# Reading the interface of a minibinder against a cupin protein

The target is a Cupin 2 conserved barrel domain-containing protein from Chloroflexota.

Target sequence: MAIRELPVAITHWQGSQHPSLSTIMGIMKNEGLRPYMWSTLPNHRYGIRTHNYDKTLFVIDGTLEIHLPDSNKIVHLRSGDRITIPASVRHMTVVGATGAKCVEASIQRTRRRQ

Starting binder sequence: MIREIYYIIKDGKPFRISIYYDEDGTLIIEREFATEESVEKHGVNENVFDMEAEELLRLFERILERIEEAQ

Folding the sequences together gives this model.
Amino acid sequence: MAIRELPVAITHWQGSQHPSLSTIMGIMKNEGLRPYMWSTLPNHRYGIRTHNYDKTLFVIDGTLEIHLPDSNKIVHLRSGDRITIPASVRHMTVVGATGAKCVEASIQRTRRRQ
Amino acid sequence: MIREIYYIIKDGKPFRISIYYDEDGTLIIEREFATEESVEKHGVNENVFDMEAEELLRLFERILERIEEAQ
């Protein structure tokens, strides 16, 4: 089956100032999520994986690439950008050359929706 | 306050992963460069190198349970 569009949802930050950590934490908490912050080294590469839940994250600082091998696409994210990766979508996360700080949360389909 | 620190070596470079709750109760997971001295002193735990933040969170929760049980 061919995928016509990206299998992920992406939102780019519209303001002239990059969002603060507190703003992003507030956004995700208002959505009923339990966000956590992580940071990692330049050029760090996570292996290809899937999750049984939806993963959503904001980039606070630095950059990420999300490689989507099933669609042969690469999504580039920078400060203020948000991506949501649905359950079962294969992806590989590559941290950019300046490192990255992100706020992330999981969305449990059955437990959160009942 | 409990802080877990793991030392690893990847491609000849030492790293550490720190997991803790900050003053506001936010879970923080940091992957940073470390020194060879620190790795020699503390040893390595290669099992955590490829873990994502959510996996590290679950590991940290299990460690907290073990610490509480070992009082």

Nothing here was assayed: every structure and every effect on binding is a model's prediction.

## Helix 2 and strand 3

Problem: How would you describe the impact of the binder edit Glu54Lys on binding? Compare it with the reference, meaning the best design so far, which is now the starting binder.

Solution: Negative, according to the prediction. Glu54, in the binder's helix 2, rests against target Tyr53. With lysine there, the model cannot place the binder reliably. The reversed charge may be responsible, although a packing contact alone does not explain a preference for glutamate. The reference is unchanged.

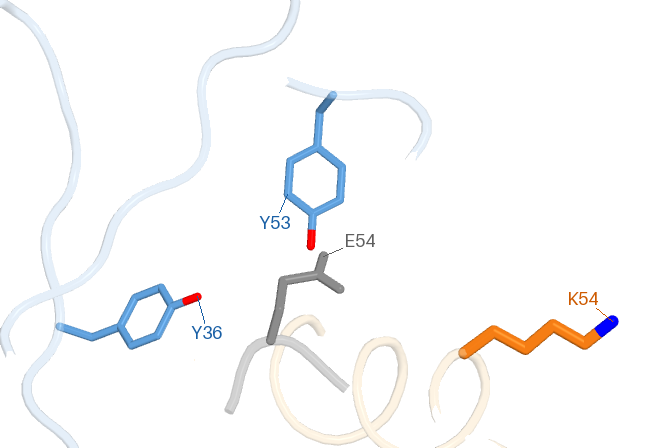
Glu54Lys laid onto the reference pose near target Tyr36 and Tyr53, with the old side chain gray, the new one orange and target residues blue. Dashes in these pictures mark polar contacts in a single prediction; some don't hold up in repeat predictions, and the text doesn't count them.

Problem: Should Arg31Ser be considered a gain-of-binding variant?

Solution: No, it is predicted to lose binding. Arg31, in the binder's strand 3, pairs backbone to backbone with target Ser39, hydrogen-bonds to Thr40 and lies against Thr40 and Leu41. The variant has no dependable pose. Serine could supply the same backbone bond, so the likely loss is the long side chain's reach.

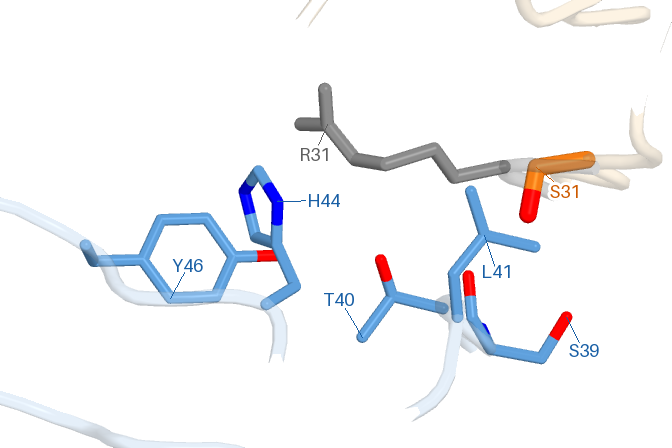
Arg31Ser on the reference pose, near target Ser39, Thr40 and Leu41.

Problem: How is binding affected by Arg31Glu?

Solution: Negatively, the model predicts, and no clear complex forms. Glutamate is longer than serine and can hydrogen-bond, but it is shorter than arginine and opposite in charge. Polarity alone seems insufficient beside target Thr40 and Leu41, and Arg31 stays.

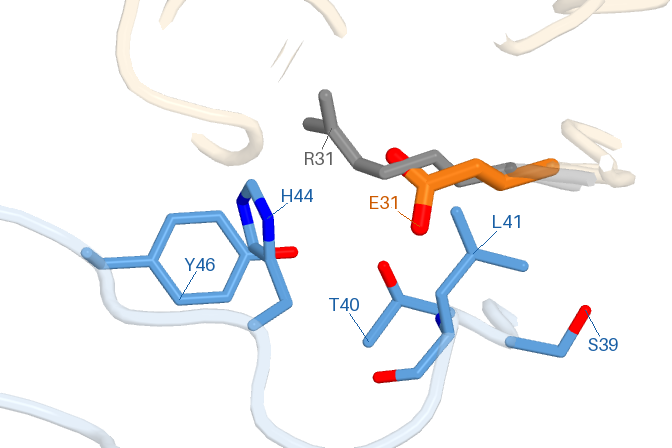
Arg31Glu on the reference pose, near target Thr40, Leu41 and His44.

Problem: Does Phe33Leu + Ala53Leu bind the target less or more avidly than the reference?

Solution: Less avidly, by prediction. Binder Phe33, in strand 3, covers target Leu41, while binder Ala53, in helix 2, sits against target Tyr36 and Trp38. The variant's placement is uncertain. Losing a ring at one site or crowding the other could each hurt, and the pair cannot tell us which does.

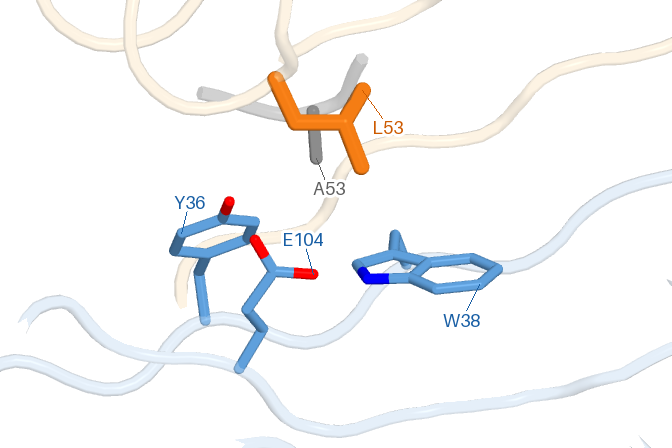
The Ala53Leu edit beside target Tyr36, Trp38 and Glu104.

Problem: How would you describe the impact of Arg31Ile on binding?

Solution: Negative, as modelled. Isoleucine offers hydrocarbon to target Thr40 and Leu41, as arginine's stem does, yet no convincing pose results. Even a residue well suited to strands falls short, which suggests that arginine's length or charged tip matters.

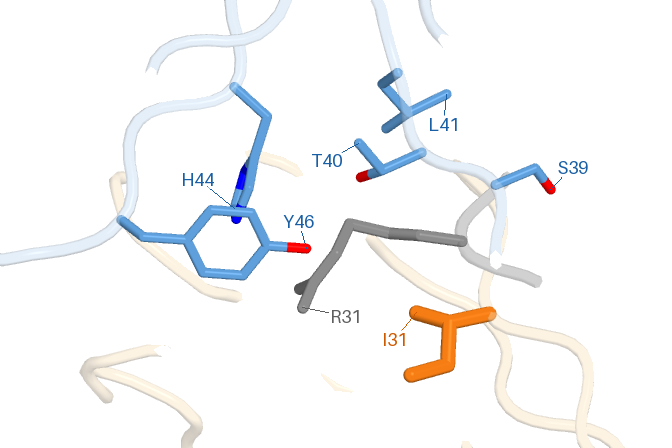
Arg31Ile overlaid on the reference pose beside target Thr40, Leu41 and His44.

Problem: Should Glu54Tyr be considered a gain-of-binding variant?

Solution: No, it is expected to lose binding. A ring could in principle stack on target Tyr53, where binder Glu54 rests, but the model finds no settled complex. Tyrosine and lysine both remove a negative charge and extend the side chain, and either feature could be the cause.

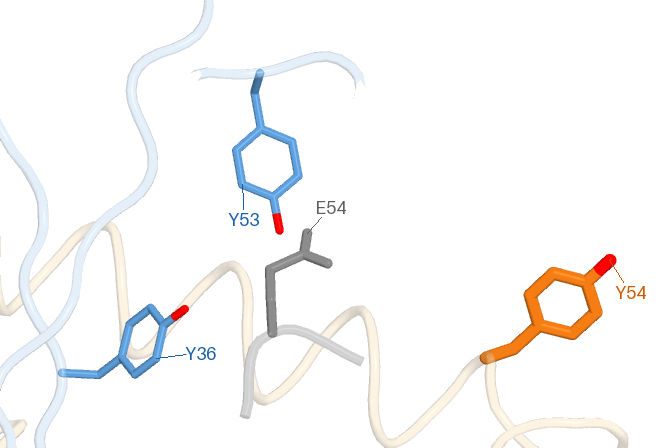
Glu54Tyr overlaid on the reference pose beside target Tyr36 and Tyr53.

## The paired strand and the acidic loop

Problem: How is binding affected by Glu32Thr?

Solution: It isn't, really, in the prediction. Either residue at this strand 3 position only grazes target Leu41. Elsewhere, binder Lys10 gains a hydrogen bond to the backbone of target Arg45, and binder Glu54 gains contacts with target Tyr36 and Tyr53, while binder Arg31 slips off Leu41. These shifts bring no net advantage, so the edit is not kept.

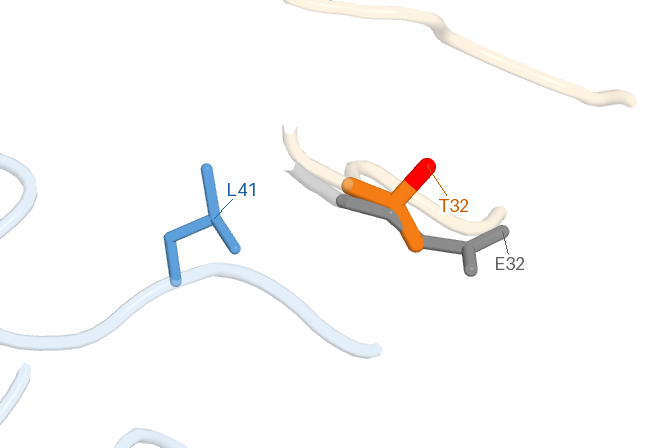
Glu32Thr beside target Leu41.

Problem: Does Asp50Ser + Glu52Ile bind less or more avidly than the reference?

Solution: Less avidly, the model predicts. These acids in the binder's loop both form salt bridges with target Arg49. Glu52 also bridges to target Lys55, hydrogen-bonds to His51 and lies along Tyr46 and Arg49. Without them the binder has no reliable position, probably because this basic patch needs negative partners. Neither edit can be blamed alone.

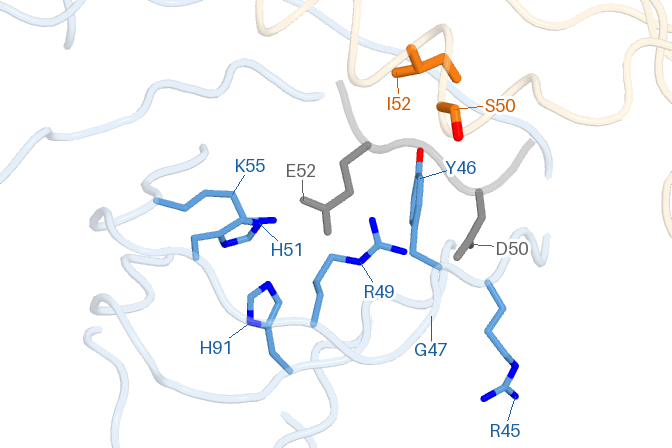
Asp50Ser + Glu52Ile on the reference pose, near target Tyr46, Arg49, His51 and Lys55.

## Around the target's aromatic patch

Problem: How would you describe the impact of Ile29Val + Ala53Arg on binding?

Solution: Negative, by prediction. Binder Ile29, in strand 3, pairs with the backbone of target Met37 and Ser39. It and binder Ala53 both press on target Tyr36 and Trp38. The variant yields no trustworthy pose. Valine trims the packing surface and arginine brings bulk and charge to the rings, so either might contribute.

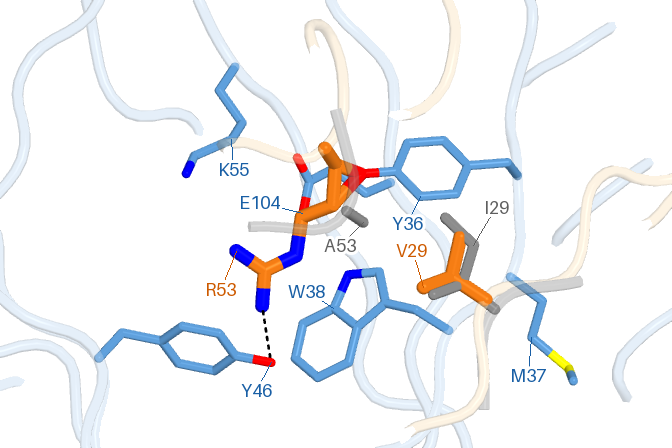
Ile29Val + Ala53Arg near target Tyr36, Met37, Trp38 and Tyr46.

Problem: Should Ala53Pro be considered a gain-of-binding variant?

Solution: Yes, it is predicted to gain binding. Proline keeps alanine's contacts with target Tyr36 and Trp38 and also reaches Tyr46. Next door, binder Glu54 gains a hydrogen bond from its backbone to target Tyr36 and another to target Tyr53. Proline's compact ring plausibly nestles among the aromatics, and its rigidity may steady the start of helix 2. This variant becomes the reference.

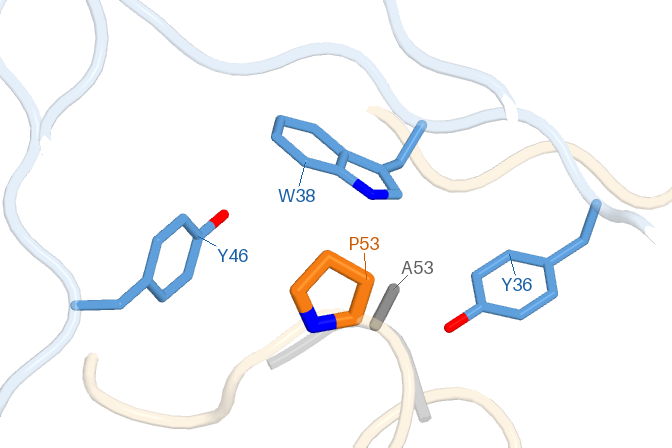
Ala53Pro among target Tyr36, Trp38 and Tyr46.

Problem: How is binding affected by Pro53Glu?

Solution: Hardly at all, as computed. Glutamate touches the same target rings and adds a hydrogen bond to Tyr46, showing that a flexible polar residue can fit. Other contacts come and go: binder Glu52 now leans on target His51, for example, while binder Ile29 leaves target Trp38. Gains and losses may cancel, and Pro53 stays.

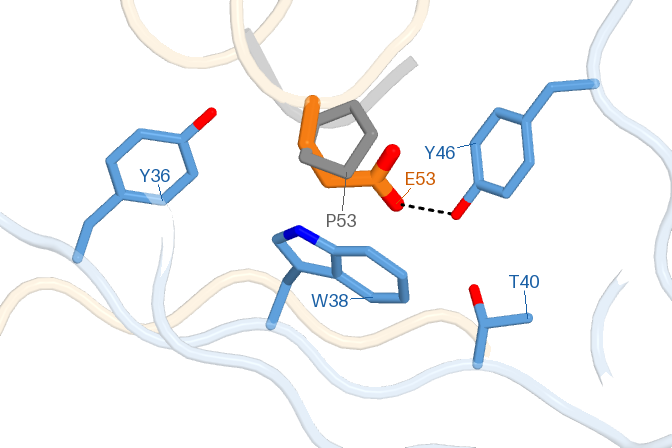
Pro53Glu among target Tyr36, Trp38, Thr40 and Tyr46.

Problem: Does Pro53Val bind less or more avidly than the reference?

Solution: Far less avidly, in the model. Proline's fit against target Tyr36, Trp38 and Tyr46 gives way to an undefined pose. Size alone is an unlikely cause, since the larger glutamate is tolerated. Valine branches right next to the backbone, which may suit neither this niche nor the start of a helix.

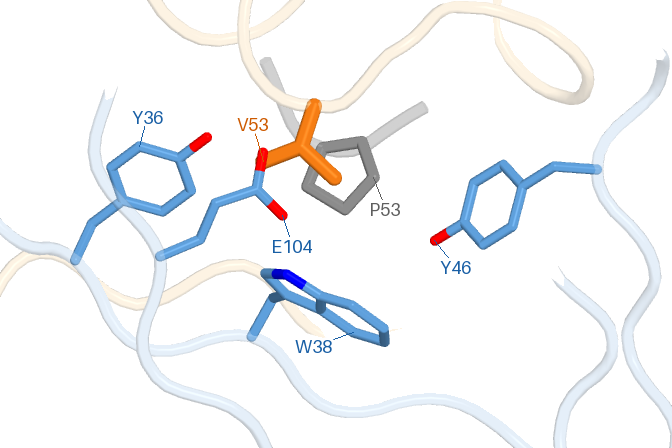
Pro53Val among target Tyr36, Trp38, Tyr46 and Glu104.

Problem: How would you describe the impact of Arg31Tyr on binding?

Solution: Strongly negative, by prediction. In the current reference, binder Arg31 pairs with target Ser39 and stretches over Thr40, Leu41 and His44. With tyrosine, the model cannot settle on a complex. A large ring serves no better than serine, glutamate or isoleucine as a stand-in, so the site appears to favor a long, flexible, positive side chain.

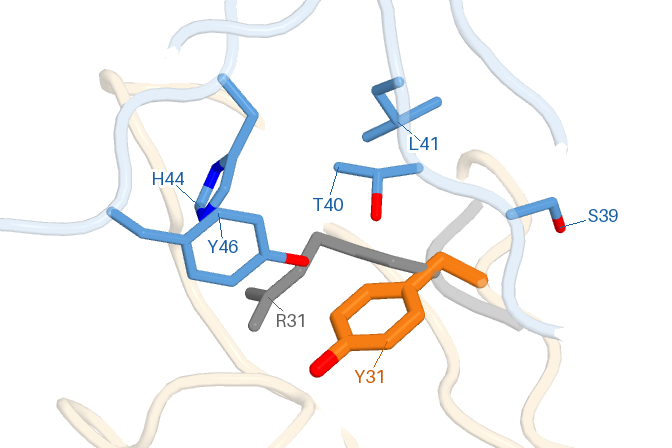
Arg31Tyr on the reference pose, near target Thr40, Leu41, His44 and Tyr46.

## The flanks of the interface and the binder's sheet

Problem: Should Leu57Arg be considered a gain-of-binding variant?

Solution: Yes, its predicted binding improves. Leucine at this helix 2 position leans on target Tyr36, and so does arginine, despite bringing a like charge near target Arg34. Binder Thr26 loses its packing with target Met25, and binder Glu54 its hydrogen bond to target Tyr53. Arginine can interact well with aromatic rings, but the contacts do not explain the gain. The edit joins Ala53Pro in the reference.

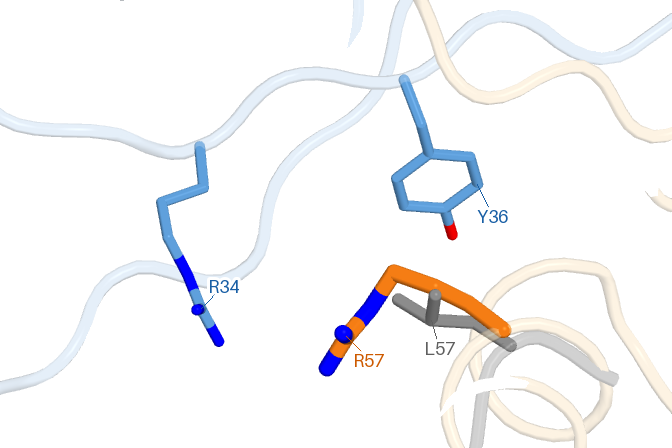
Leu57Arg beside target Arg34 and Tyr36.

Problem: How is binding affected by Ile8Tyr + Thr26Ile?

Solution: Positively, the model predicts. In the binder's strand 1, Ile8 has no steady target contact, and Tyr8 only brushes target His44. In strand 3, Thr26 skims target Met25 and Met37, whereas Ile26 settles against Met25, a natural hydrophobic partner. Binder Arg31 also gains a backbone bond with target Leu41, and binder Asp50 engages the backbone of target Gly47 and the charge of Arg49. Neither edit is tested alone, so the credit belongs to the pair, and both enter the reference.

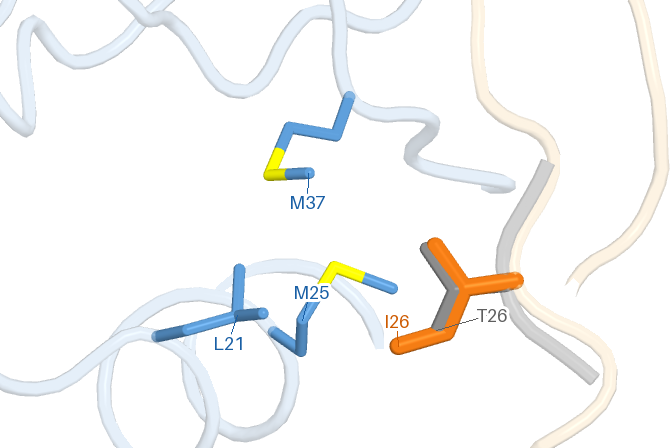
The Thr26Ile edit beside target Leu21, Met25 and Met37.

Problem: Does Ile26Leu + Asp50Ala bind less or more avidly than the reference?

Solution: Far less avidly, as predicted by the model, with no credible pose. Leucine stays hydrophobic but changes the shape offered to target Met25. Alanine removes the carboxylate with which binder Asp50 holds target Gly47 and Arg49. That is the more drastic chemical change, although the edits' effects are not separated.

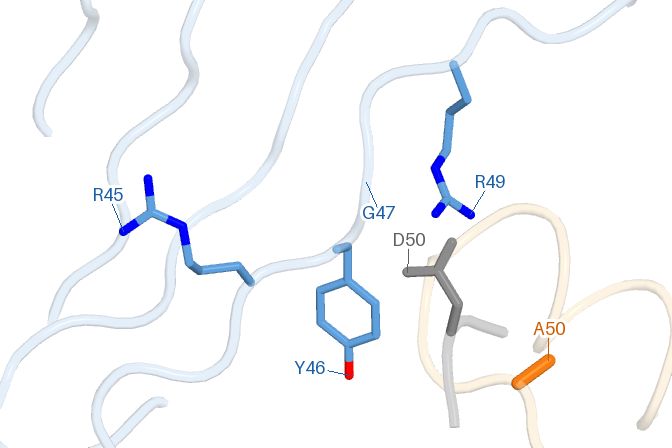
The Asp50Ala edit on the reference pose, near target Arg45, Tyr46, Gly47 and Arg49.

Problem: How would you describe the impact of Ile19Val on binding?

Solution: Negligible, as computed. Neither residue at this position in the binder's strand 2 makes lasting contact with the target, so a conservative trim probably leaves the interface undisturbed. The reference keeps Ile19.

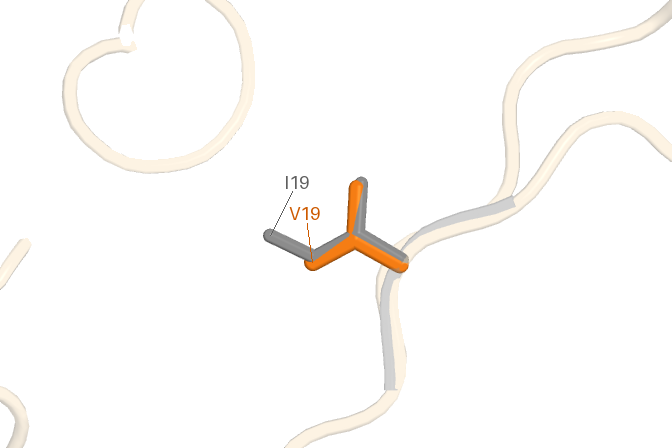
Ile19Val, with no target residue near enough to be drawn.

Problem: Should Ile29Val be considered a gain-of-binding variant?

Solution: No, the predicted effect is neutral. Valine preserves both the packing against target Tyr36 and Trp38 and the backbone pairing with Met37 and Ser39, while binder Glu52 adds a hydrogen bond to target Tyr53. This points to arginine as the trouble in Ile29Val + Ala53Arg, although the reference has changed since then. Ile29 stays.

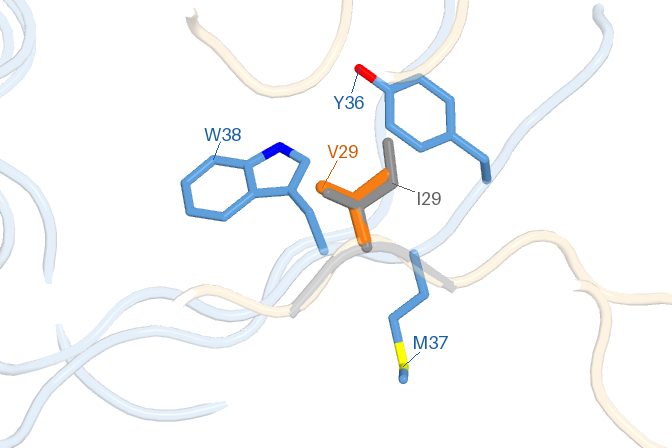
Ile29Val against target Tyr36, Met37 and Trp38.

Problem: How is binding affected by Ile29Lys + Arg57Leu?

Solution: Very negatively, in the prediction. Binder Lys29 keeps isoleucine's contacts, but Leu57 gives up target Tyr36 and merely grazes Arg34. The pose shifts: binder Arg31 trades its contacts with target Leu41 for hydrogen bonds to Thr40 and His44, binder Phe49 meets target Trp38, and binder Asp50 releases target Gly47. Tucking a charge into the interface may be costly, and undoing the favorable Leu57Arg probably hurts too. Neither edit is kept.

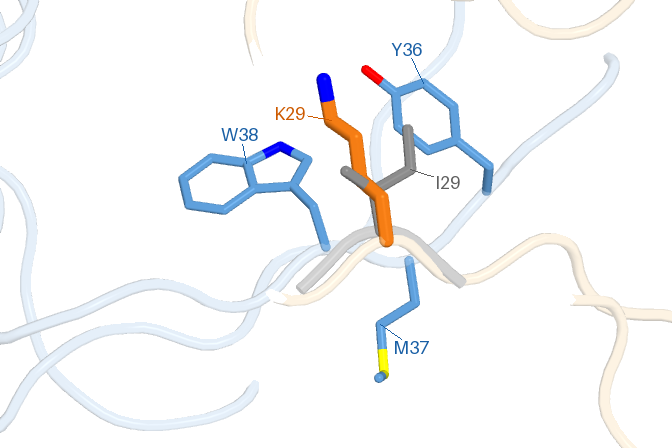
The Ile29Lys edit against target Tyr36, Met37 and Trp38.

## The whole interface

The best design in the series carries Ile8Tyr + Thr26Ile + Ala53Pro + Leu57Arg. It ranks far above the starting binder, and its interface is predicted with confidence.

Final binder sequence: MIREIYYYIKDGKPFRISIYYDEDGILIIEREFATEESVEKHGVNENVFDMEPEELRRLFERILERIEEAQ

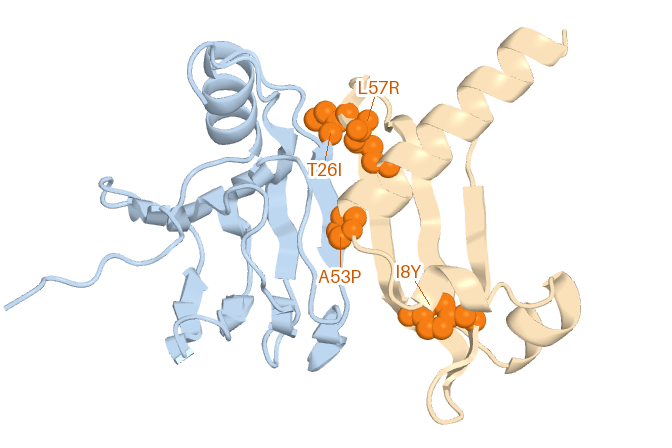
The final complex, with the target pale blue, the binder pale orange and the side chains that differ from the start as orange spheres.

The predictions favor a binder strand whose backbone, at positions 27, 29 and 31, pairs with target Met37, Ser39 and Leu41. Hydrophobic side chains line this pairing. Binder Ile26 meets target Met25, binder Leu27 and Ile28 meet target Tyr36 and Met37, and binder Phe15 and Phe33 cover target Leu41. Position 29 accepts isoleucine or valine, while position 31 prefers arginine to every replacement tried.

Against target Tyr36, Trp38 and Tyr46, the predictions favor proline at binder position 53, with glutamate about equal. Further along the helix they favor Glu54 and Arg57, both beside target Tyr36. The target's basic patch appears to want acids: binder Asp50, Glu52 and Glu55 pair with target Arg49, and Glu52 also reaches target Lys55.

The predictions argue against replacing binder Arg31, placing valine at 53, or placing lysine or tyrosine at 54. They also caution against removing the loop's acids and against leucine or arginine at 53, lysine at 29, and leucine at 26 or 33, although these warnings rest only on paired edits.